# Designing an Antibody Fv Against ATPase P, Step by Step

The target is ATPase P from Paenibacillus, and the sequence shown may be only one domain of it.

Target: MENKEVKIAIDGMGCKSCVAKIEKAVASVQGAEGTVDFGEKTALITAQDNSSSDEALDAIRKLGYGVSVLA

Starting antibody Fv, heavy chain (HC) and light chain (LC), each numbered sequentially: VH: EVQLVESGGGVVQPGGSLRLSCVASGFSLRGKFFNWVRQAPGKGLEWVAFVSSLIGYKYYAESVRGRFTISRDDSKNTVFLQMDSLRPEDTAIYYCAKEYVGFIDDRLVEGLDHWGQGTLVTVSS VL: QSALTQPASVSGSPGQSITISCTGTSSDVGAYDDLSWYRQHPGEAPKAIIFDVSRRPSGISNRFSGSKFGNTASLTISGLQAEDEADYYCAANGGDASVLFGGGTKVTVL

Computed backbone of the complex, before any changes:
Amino acid sequence: MENKEVKIAIDGMGCKSCVAKIEKAVASVQGAEGTVDFGEKTALITAQDNSSSDEALDAIRKLGYGVSVLA
Amino acid sequence: EVQLVESGGGVVQPGGSLRLSCVASGFSLRGKFFNWVRQAPGKGLEWVAFVSSLIGYKYYAESVRGRFTISRDDSKNTVFLQMDSLRPEDTAIYYCAKEYVGFIDDRLVEGLDHWGQGTLVTVSS
Amino acid sequence: QSALTQPASVSGSPGQSITISCTGTSSDVGAYDDLSWYRQHPGEAPKAIIFDVSRRPSGISNRFSGSKFGNTASLTISGLQAEDEADYYCAANGGDASVLFGGGTKVTVL
């Protein structure tokens, strides 16, 4: 099955240590993983389906960050 | 069975270099997070380095910053620690440890859930 | 010189309860619930026994319990057994992806 990719903007990411926390939150979701770009304040989420993708975005919000879908 | 096996330790003179390997089996490195933790003879545990899952963001204890480099090669299912400019105080057993991550009650729970057996590094004249 | 303060040793008789303290600061133990405990038998690698202050990983006896108040976390071992004789380390979130370890506590079963 082809993975879905979603690019997001992350609001509230103030330091590099946030990167590890955000990536861990996404990885806690079965079928999802994320790559954070600290300089752009964005992340690329790779997920097996829309449900896993939505759950990954919610995991980031649970940490207290704002999330906006870019593409 | 989840297993981590460290190798590459040995005896080296001050100023020398060693490269440690941590080979994972029973799971893929992809999407997982790894630390090196060391323990000097008769002493406690000291965190050394961390590597994140995909981009490979790397974090180091101040005592090793600039001398050690953590890396990963997911195609070989292996985490590395390159140790340069070694000092006698770097003498220790070096453990590779995998992080557990999961949400419980909307809180991200983390911890070092799997540890390798360790590999001994001795830095002496 | 460890970042977190633990007693060097604690002892008890079989069947008793013991408690190991782990004291940090408001910037680590007091700031985050990412607090864990590890047991290390002689000659072996550490093994996780508590995550997130009080949660036991699968396979860990309910004789182990954890708590935190202010800047001090506690590990309690009830029903002390010979196999509990080991070194115990606490670990806390350092706030920058680092892990802060306590100096370790040697538990002796008398």

Every structure and every binding effect described here was computed; none was measured in a laboratory.

1. The first variant carried a single mutation in CDR-H3, HC L108V. What L108V did, basically, was reduce predicted binding, and by a large margin. In the starting design, L108 packed against the target's K21, A25 and L63. With valine there, the model no longer placed the binder with confidence, so no new contacts can be read. Valine is greasy like leucine but smaller, and it probably filled this spot less well. The starting design remained the best design so far.

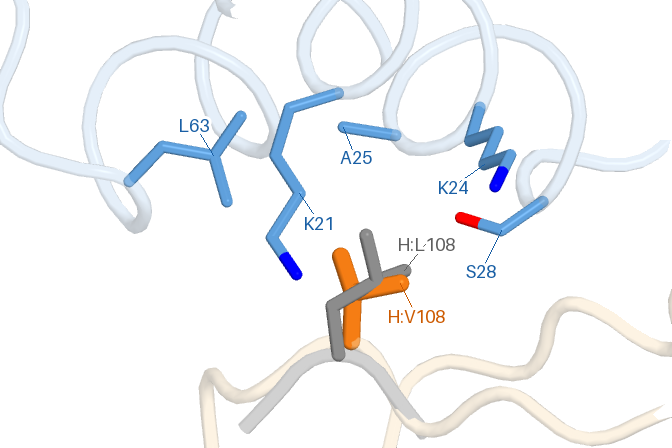
HC L108V laid onto the earlier design's pose, near the target's K21, K24, A25, S28 and L63, with the old side chain gray, the new one orange and the target's residues blue. Each close-up shows one of several predicted models, with close polar atoms joined by dashes; the description keeps to bonds found in a majority of the models.

2. The second variant changed CDR-H2 with HC S52H. The S52H variant was predicted to lose a great deal of affinity for the target. S52 had made a hydrogen bond to the target's E23, and with histidine the modelled complex became too uncertain to show what replaced it. Histidine can also form hydrogen bonds, so size is the likelier problem: it is much bulkier than serine. The starting design was kept.

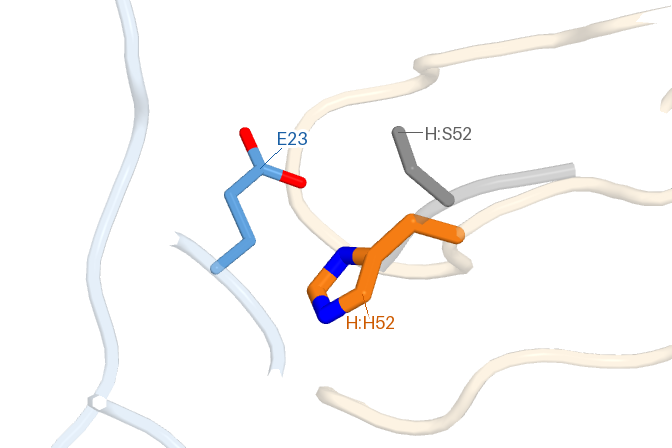
HC S52H laid onto the earlier design's pose, near the target's E23.

3. Three CDR-H2 mutations came together next: HC S52E, S53R and Y57F. By prediction, this variant probably bound far less strongly. Before the change, S52 hydrogen-bonded to the target's E23, S53 sat lightly against E23 and G34, and Y57 packed on V19 while its side chain hydrogen-bonded to the backbone of F38. None of the three replacements could be placed reliably. S52E set a negative charge near the negative E23, a plausible source of repulsion, but the trio cannot be separated. The starting design stayed in place.

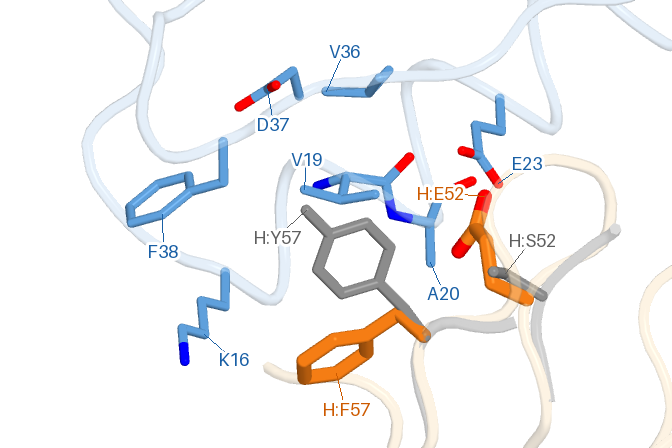
HC S52E and Y57F laid onto the earlier design's pose, near the target's K16, V19, A20, E23, V36, D37 and F38.

4. HC Y59L, also in CDR-H2, was tried alone. In the Y59L variant, the binder's predicted hold on the target was about unchanged. Y59 had packed on the target's K16 and S17 and hydrogen-bonded to the backbone of K16; L59 had no lasting contact. Nearby, Y57 lost its hydrogen bond to the backbone of F38 but gained packing on A20. Leucine's side chain cannot hydrogen-bond, so the loss at 59 makes sense, and the flat result suggests that those contacts added little. With no gain to carry forward, the starting design remained the reference.

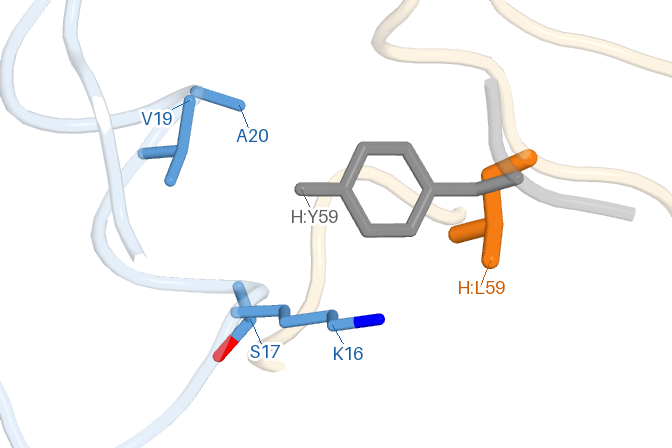
HC Y59L near the target's K16, S17, V19 and A20.

5. This variant joined HC F33M in CDR-H1, I55F in CDR-H2 and F103L in CDR-H3. The combination was predicted to be strongly unfavorable for binding. F33 had packed on the target's E23, K24 and A27, I55 on T35, and F103 on A25, A59 and K62. All three new side chains were greasy too, yet the model found no trustworthy arrangement for them. Greasiness alone was evidently not enough, though which mutation did the harm is unknown. The starting design was retained.

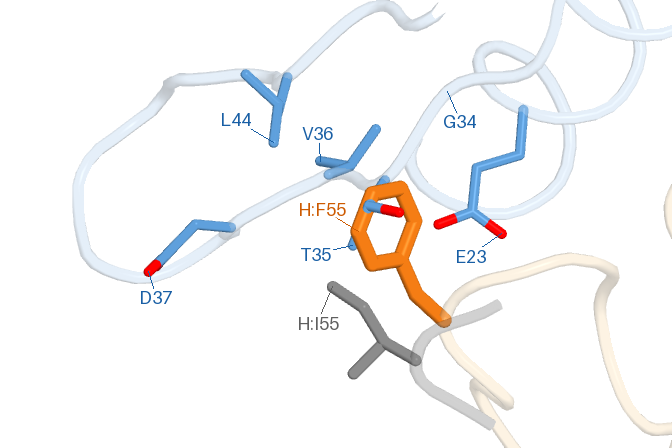
HC I55F laid onto the earlier design's pose, near the target's E23, G34, T35, V36, D37 and L44.

6. HC S52Y returned to the CDR-H2 serine. What S52Y did, basically, was sharply reduce predicted binding. The starting S52 reached the target's E23 through a hydrogen bond, whereas the pose with Y52 was too uncertain to interpret. Tyrosine keeps a hydroxyl group, as serine has, but adds a large ring. As with histidine, the added bulk is the likely objection. The starting design carried on.

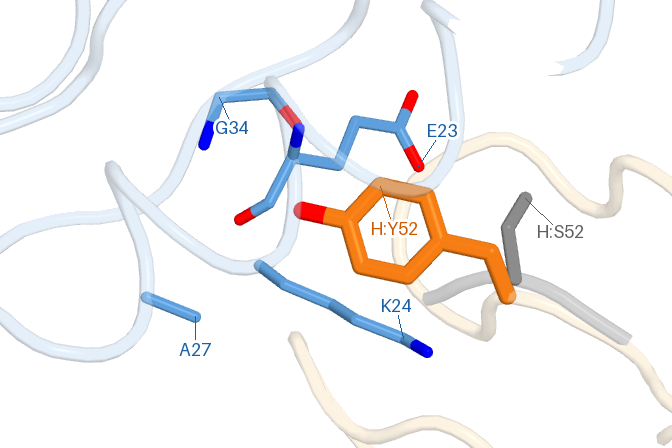
HC S52Y laid onto the earlier design's pose, near the target's E23, K24, A27 and G34.

7. HC F33Y altered CDR-H1 by a single hydroxyl group. The F33Y variant was predicted to lose much of its affinity for the target. F33 had packed on the target's E23, K24 and A27, and no dependable position emerged for Y33. The aromatic ring was preserved, so the added polar group, or the room it needs, was probably unwelcome. The starting design was still the best design so far.

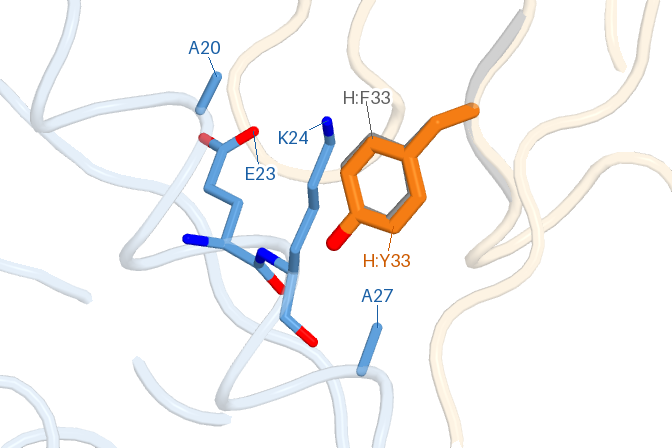
HC F33Y laid onto the earlier design's pose, near the target's A20, E23, K24 and A27.

8. HC F33V kept the same position greasy but removed the ring. The F33V variant probably bound much less strongly, according to the prediction. The phenylalanine's packing on the target's E23, K24 and A27 had no reliable counterpart in the new model. Valine is far smaller than phenylalanine and not aromatic, so it likely left part of this surface uncovered. The starting design was not replaced.

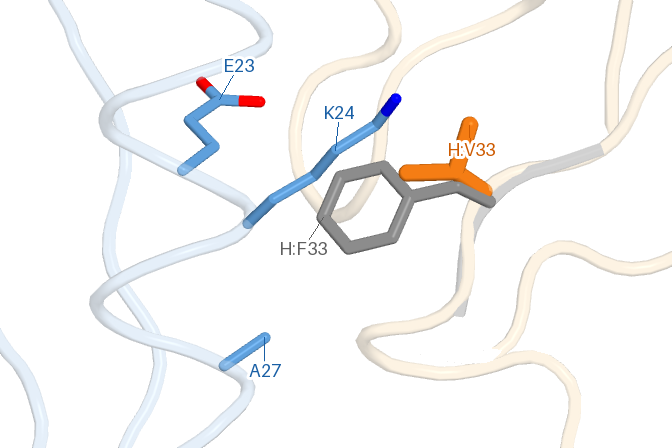
HC F33V laid onto the earlier design's pose, near the target's E23, K24 and A27.

9. Three greasy side chains were exchanged for other greasy ones: HC F33I in CDR-H1, with F103I and L108M in CDR-H3. In this variant, the binder's predicted hold on the target was far weaker. The original residues had covered the target's E23, K24 and A27 (F33), A25, A59 and K62 (F103), and K21, A25 and L63 (L108). The model gave no clear view of the replacements. Loss of the ring at position 33 may have contributed, since F33V alone had also done badly, but the other two mutations cannot be cleared. The starting design was kept.

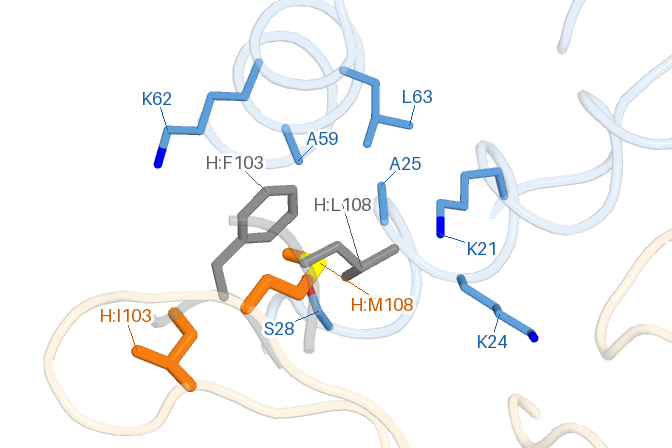
HC F103I and L108M laid onto the earlier design's pose, near the target's K21, K24, A25, S28, A59, K62 and L63.

10. HC I55S put a small polar residue into CDR-H2. I55S was predicted to be highly favorable for binding. I55 had packed on the target's T35. S55 instead hydrogen-bonded to E23 through both its backbone and its side chain, and its side chain also hydrogen-bonded to the backbone of V36. The backbones of neighboring S53 and L54 gained hydrogen bonds to E23 as well. Serine's small size and hydroxyl group probably suited this polar stretch better than isoleucine. This variant became the best design so far, and S55 was carried forward.

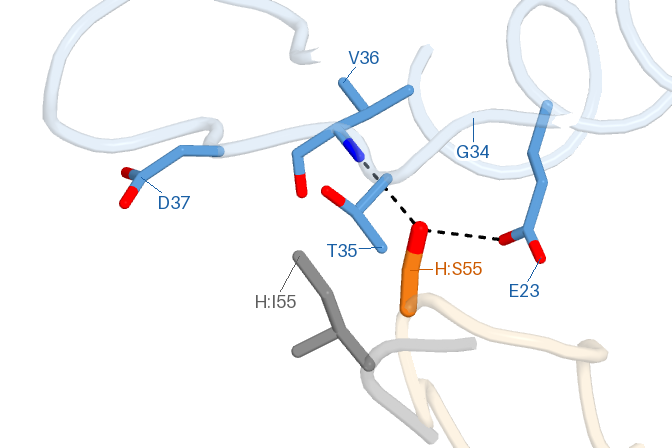
HC I55S near the target's E23, G34, T35, V36 and D37.

11. The next variant added HC G102A in CDR-H3, LC A31R in CDR-L1 and LC D96S in CDR-L3. What the three did together, basically, was boost predicted binding by a clear but smaller step. The mutated residues themselves hardly changed contacts: position 102 only brushed the target's S28, position 96 only brushed S17, and position 31 had no lasting contact, before or after. Elsewhere, HC L54 gained packing on G34 and F103 on L63, while L108 exchanged L63 for K24. Salt bridges from HC E110 and LC D34 to K21 disappeared. These contacts do not explain the gain, nor show which mutation mattered. All three were carried forward in the new best design so far.

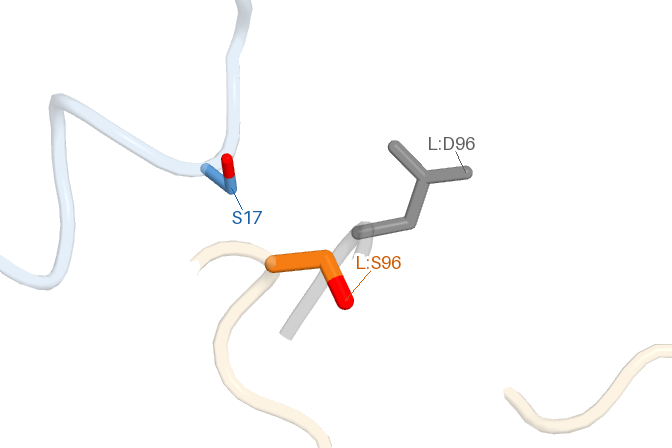
LC D96S near the target's S17.

12. HC Y100F and F103I in CDR-H3 were combined with LC S98P in CDR-L3. The variant was predicted to lose affinity for the target. Positions 100 and 98 had no lasting target contact before or after. F103 had packed on the target's A25, A59, K62 and L63; I103 kept only A25 and L63. HC L108 moved from A25 to L63, and the salt bridge between HC D106 and K62 was lost. Losing that pairing of opposite charges may have hurt, but the responsible mutation was not isolated. The previous variant remained the best design so far.

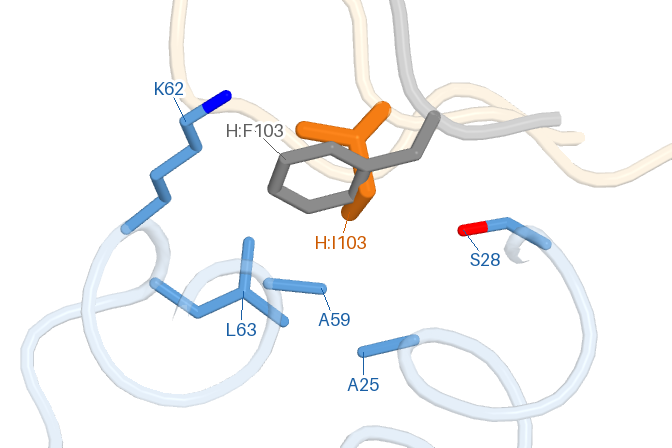
HC F103I, from the variant with HC Y100F and LC S98P, near the target's A25, S28, A59, K62 and L63.

13. HC F103I was then tested alone. By prediction, the F103I variant probably bound about as strongly as the best design so far. The isoleucine again packed on the target's A25 and L63 but not on A59 or K62, and L108 again traded A25 for L63. This time the D106 salt bridge to K62 survived. Isoleucine is greasy enough to keep part of the packing, which may be why the change was tolerated. It also suggests that F103I alone did not account for the previous variant's decline. The best design so far kept F103.

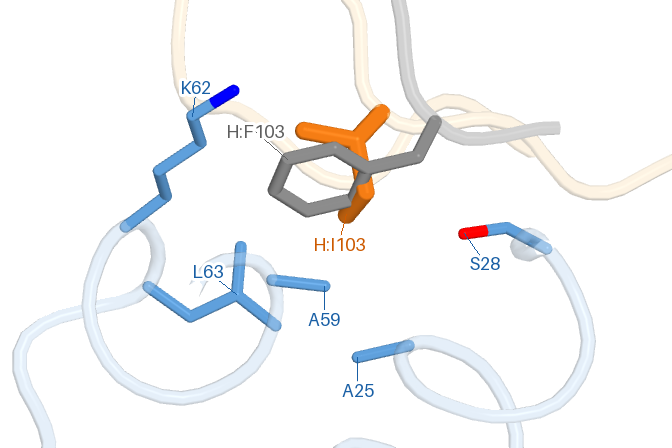
HC F103I as a single mutation, near the target's A25, S28, A59, K62 and L63.

14. HC Y59F in CDR-H2, HC V101Y in CDR-H3 and LC G95F in CDR-L3 were introduced together. In this variant, the binder's predicted hold on the target was weaker. Yet F59 packed on the target's K16 and S17, where Y59 had no lasting contact in the current best design, and Y101 extended V101's packing on K24 to A27 and S28. F95 lightly touched S17. HC Y57 gained a hydrogen bond to the backbone of V36, and E110 a salt bridge to K21, while L54 lost G34 and L108 lost A25. The contacts do not account for the decline, and the mutations cannot be separated. The best design so far was unchanged.

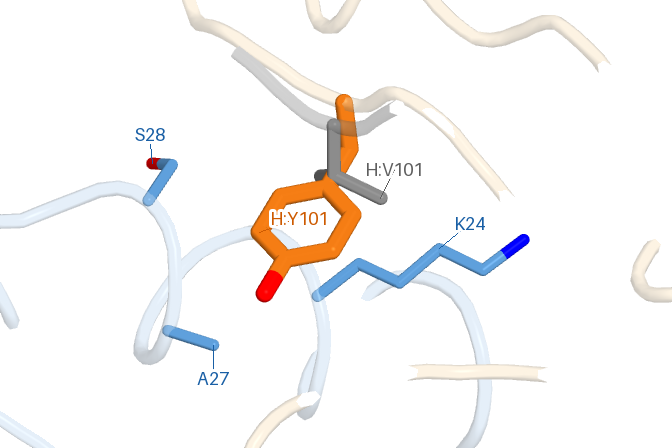
HC V101Y near the target's K24, A27 and S28.

15. HC L108E placed a negative charge in CDR-H3. L108E was predicted to be strongly unfavorable for binding. In the best design so far, L108 packed on the target's K21, K24 and A25, but E108 had no position the model could support. Two nearby lysines might seem to invite a glutamate, yet the charge was probably a poor substitute for leucine's greasy surface. L108 was retained.

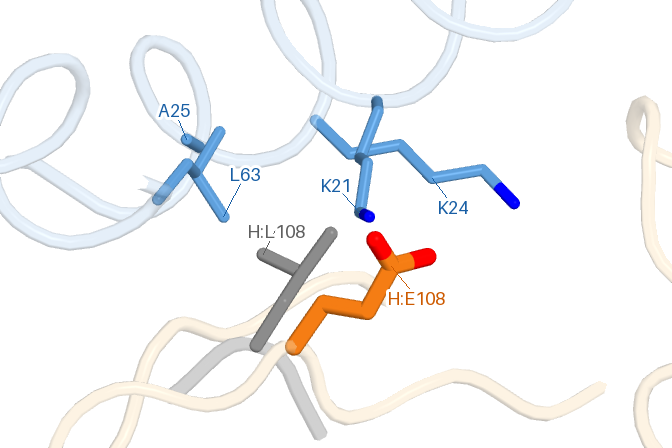
HC L108E near the target's K21, K24, A25 and L63.

16. HC S55K in CDR-H2, HC D106W in CDR-H3 and LC G95N in CDR-L3 formed the next variant. What they did together, basically, was greatly reduce predicted binding. K55 packed on the target's T35 but lost all of S55's hydrogen bonds to E23 and V36. W106 still packed on K62 but, being uncharged, could not keep D106's salt bridge. N95 gained packing on S17, HC R30 packed on E33, S53 hydrogen-bonded to E23, and LC S96 packed on A20. Against these gains, HC L54 lost its contacts with E23, E33 and G34. The lost polar and charged contacts probably outweighed the new ones, with the blame still shared. The best design so far stood.

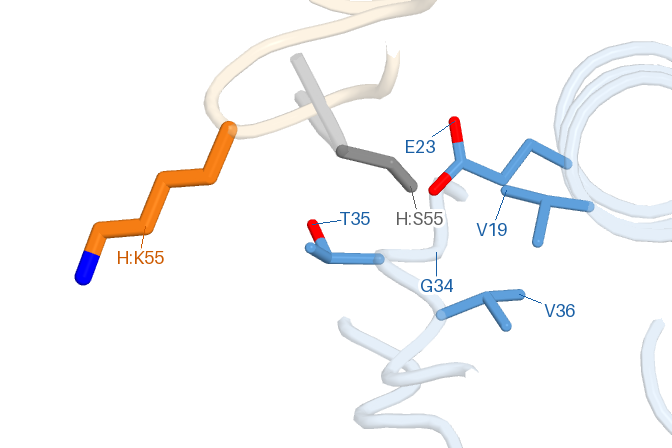
HC S55K near the target's V19, E23, G34, T35 and V36.

17. LC N93F, in CDR-L3, was a single mutation. The N93F variant was predicted to keep roughly the affinity of the best design so far. Neither N93 nor F93 made lasting contact with the target, and the one listed change was that HC L108 no longer packed on K21. A large aromatic side chain probably adds little where it does not reach the target. The mutation was not carried forward.

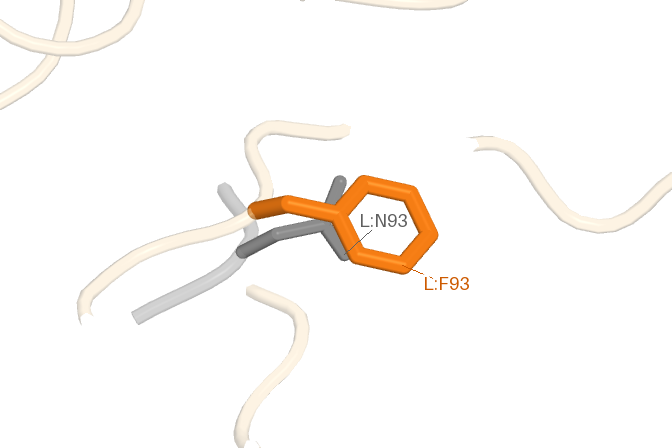
LC N93F, with no target residue close enough to be drawn.

18. The last variant combined HC F50N and L54E in CDR-H2 with L108T in CDR-H3. By prediction, it probably bound far less strongly. F50 had packed on the target's A20 and K24, L54 on E33 and G34 with a backbone hydrogen bond to E23, and L108 on K21, K24 and A25. None of the new residues could be placed with confidence. All three mutations exchanged greasy side chains for polar or charged ones, a likely loss of packing, and L54E also brought a negative charge near E33. Their separate effects are unknown. The best design so far was not displaced.

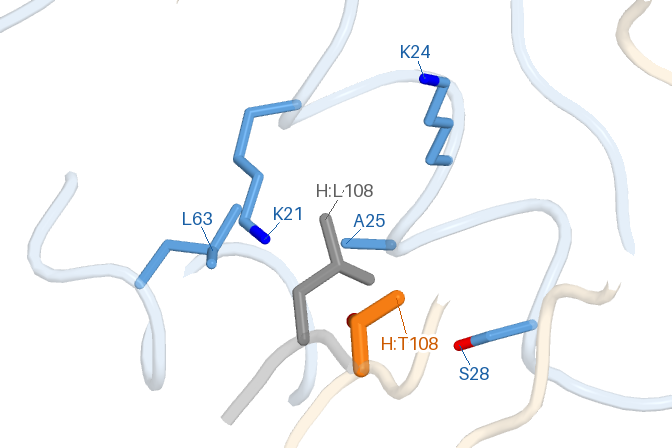
HC L108T near the target's K21, K24, A25, S28 and L63.

The overall best was therefore the variant from paragraph 11, with HC I55S and G102A and LC A31R and D96S. It was predicted to bind far more strongly than the starting design.

Final design: VH: EVQLVESGGGVVQPGGSLRLSCVASGFSLRGKFFNWVRQAPGKGLEWVAFVSSLSGYKYYAESVRGRFTISRDDSKNTVFLQMDSLRPEDTAIYYCAKEYVAFIDDRLVEGLDHWGQGTLVTVSS VL: QSALTQPASVSGSPGQSITISCTGTSSDVGRYDDLSWYRQHPGEAPKAIIFDVSRRPSGISNRFSGSKFGNTASLTISGLQAEDEADYYCAANGGSASVLFGGGTKVTVL

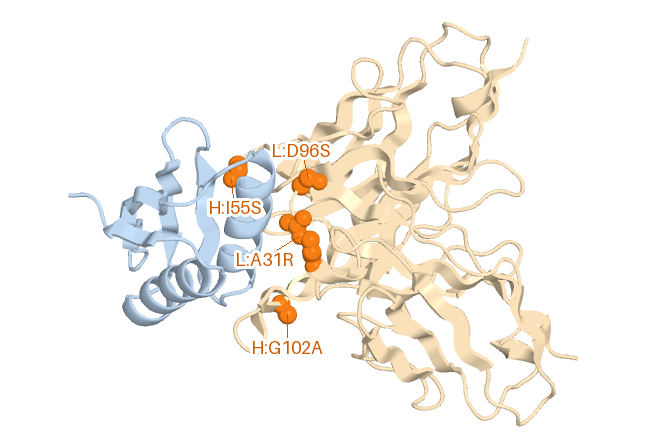
The whole final complex, with the target pale blue, the binder pale orange and the side chains that differ from the start shown as orange spheres.

## What this target wants from a binder

The predictions favor a heavy-chain interface that combines a few exacting greasy contacts with small polar residues. At HC 33, they favor phenylalanine against the target's E23, K24 and A27: tyrosine and valine each failed alone, and methionine and isoleucine failed in combinations. At HC 108, they favor leucine near K21, K24 and A25; valine and glutamate failed alone, methionine and threonine only in company. HC 103 looks more forgiving, since isoleucine alone was predicted to be neutral.

In CDR-H2, the predictions favor small hydroxyl-bearing serines facing E23. At HC 52, histidine and tyrosine were each predicted to be costly, and glutamate failed within a trio. At HC 55, serine was the clearest single improvement over isoleucine; phenylalanine and lysine fared badly there, but only alongside other mutations. Keeping F50 and L54 greasy is a reasonable precaution, although their replacements were tested only together with L108T.

The target's lysines and E33 offer partners for opposite charges: in the final model, HC E99 and E110 pair with K24, D106 with K62, and R30 with E33. No mutation tested these pairs singly, so their individual value is uncertain. HC Y59 tolerated leucine, and LC N93 tolerated phenylalanine, both without predicted gain. The predictions thus advise against bulk at HC 52, against replacing F33 or L108, and against counting new contacts as proof of better binding.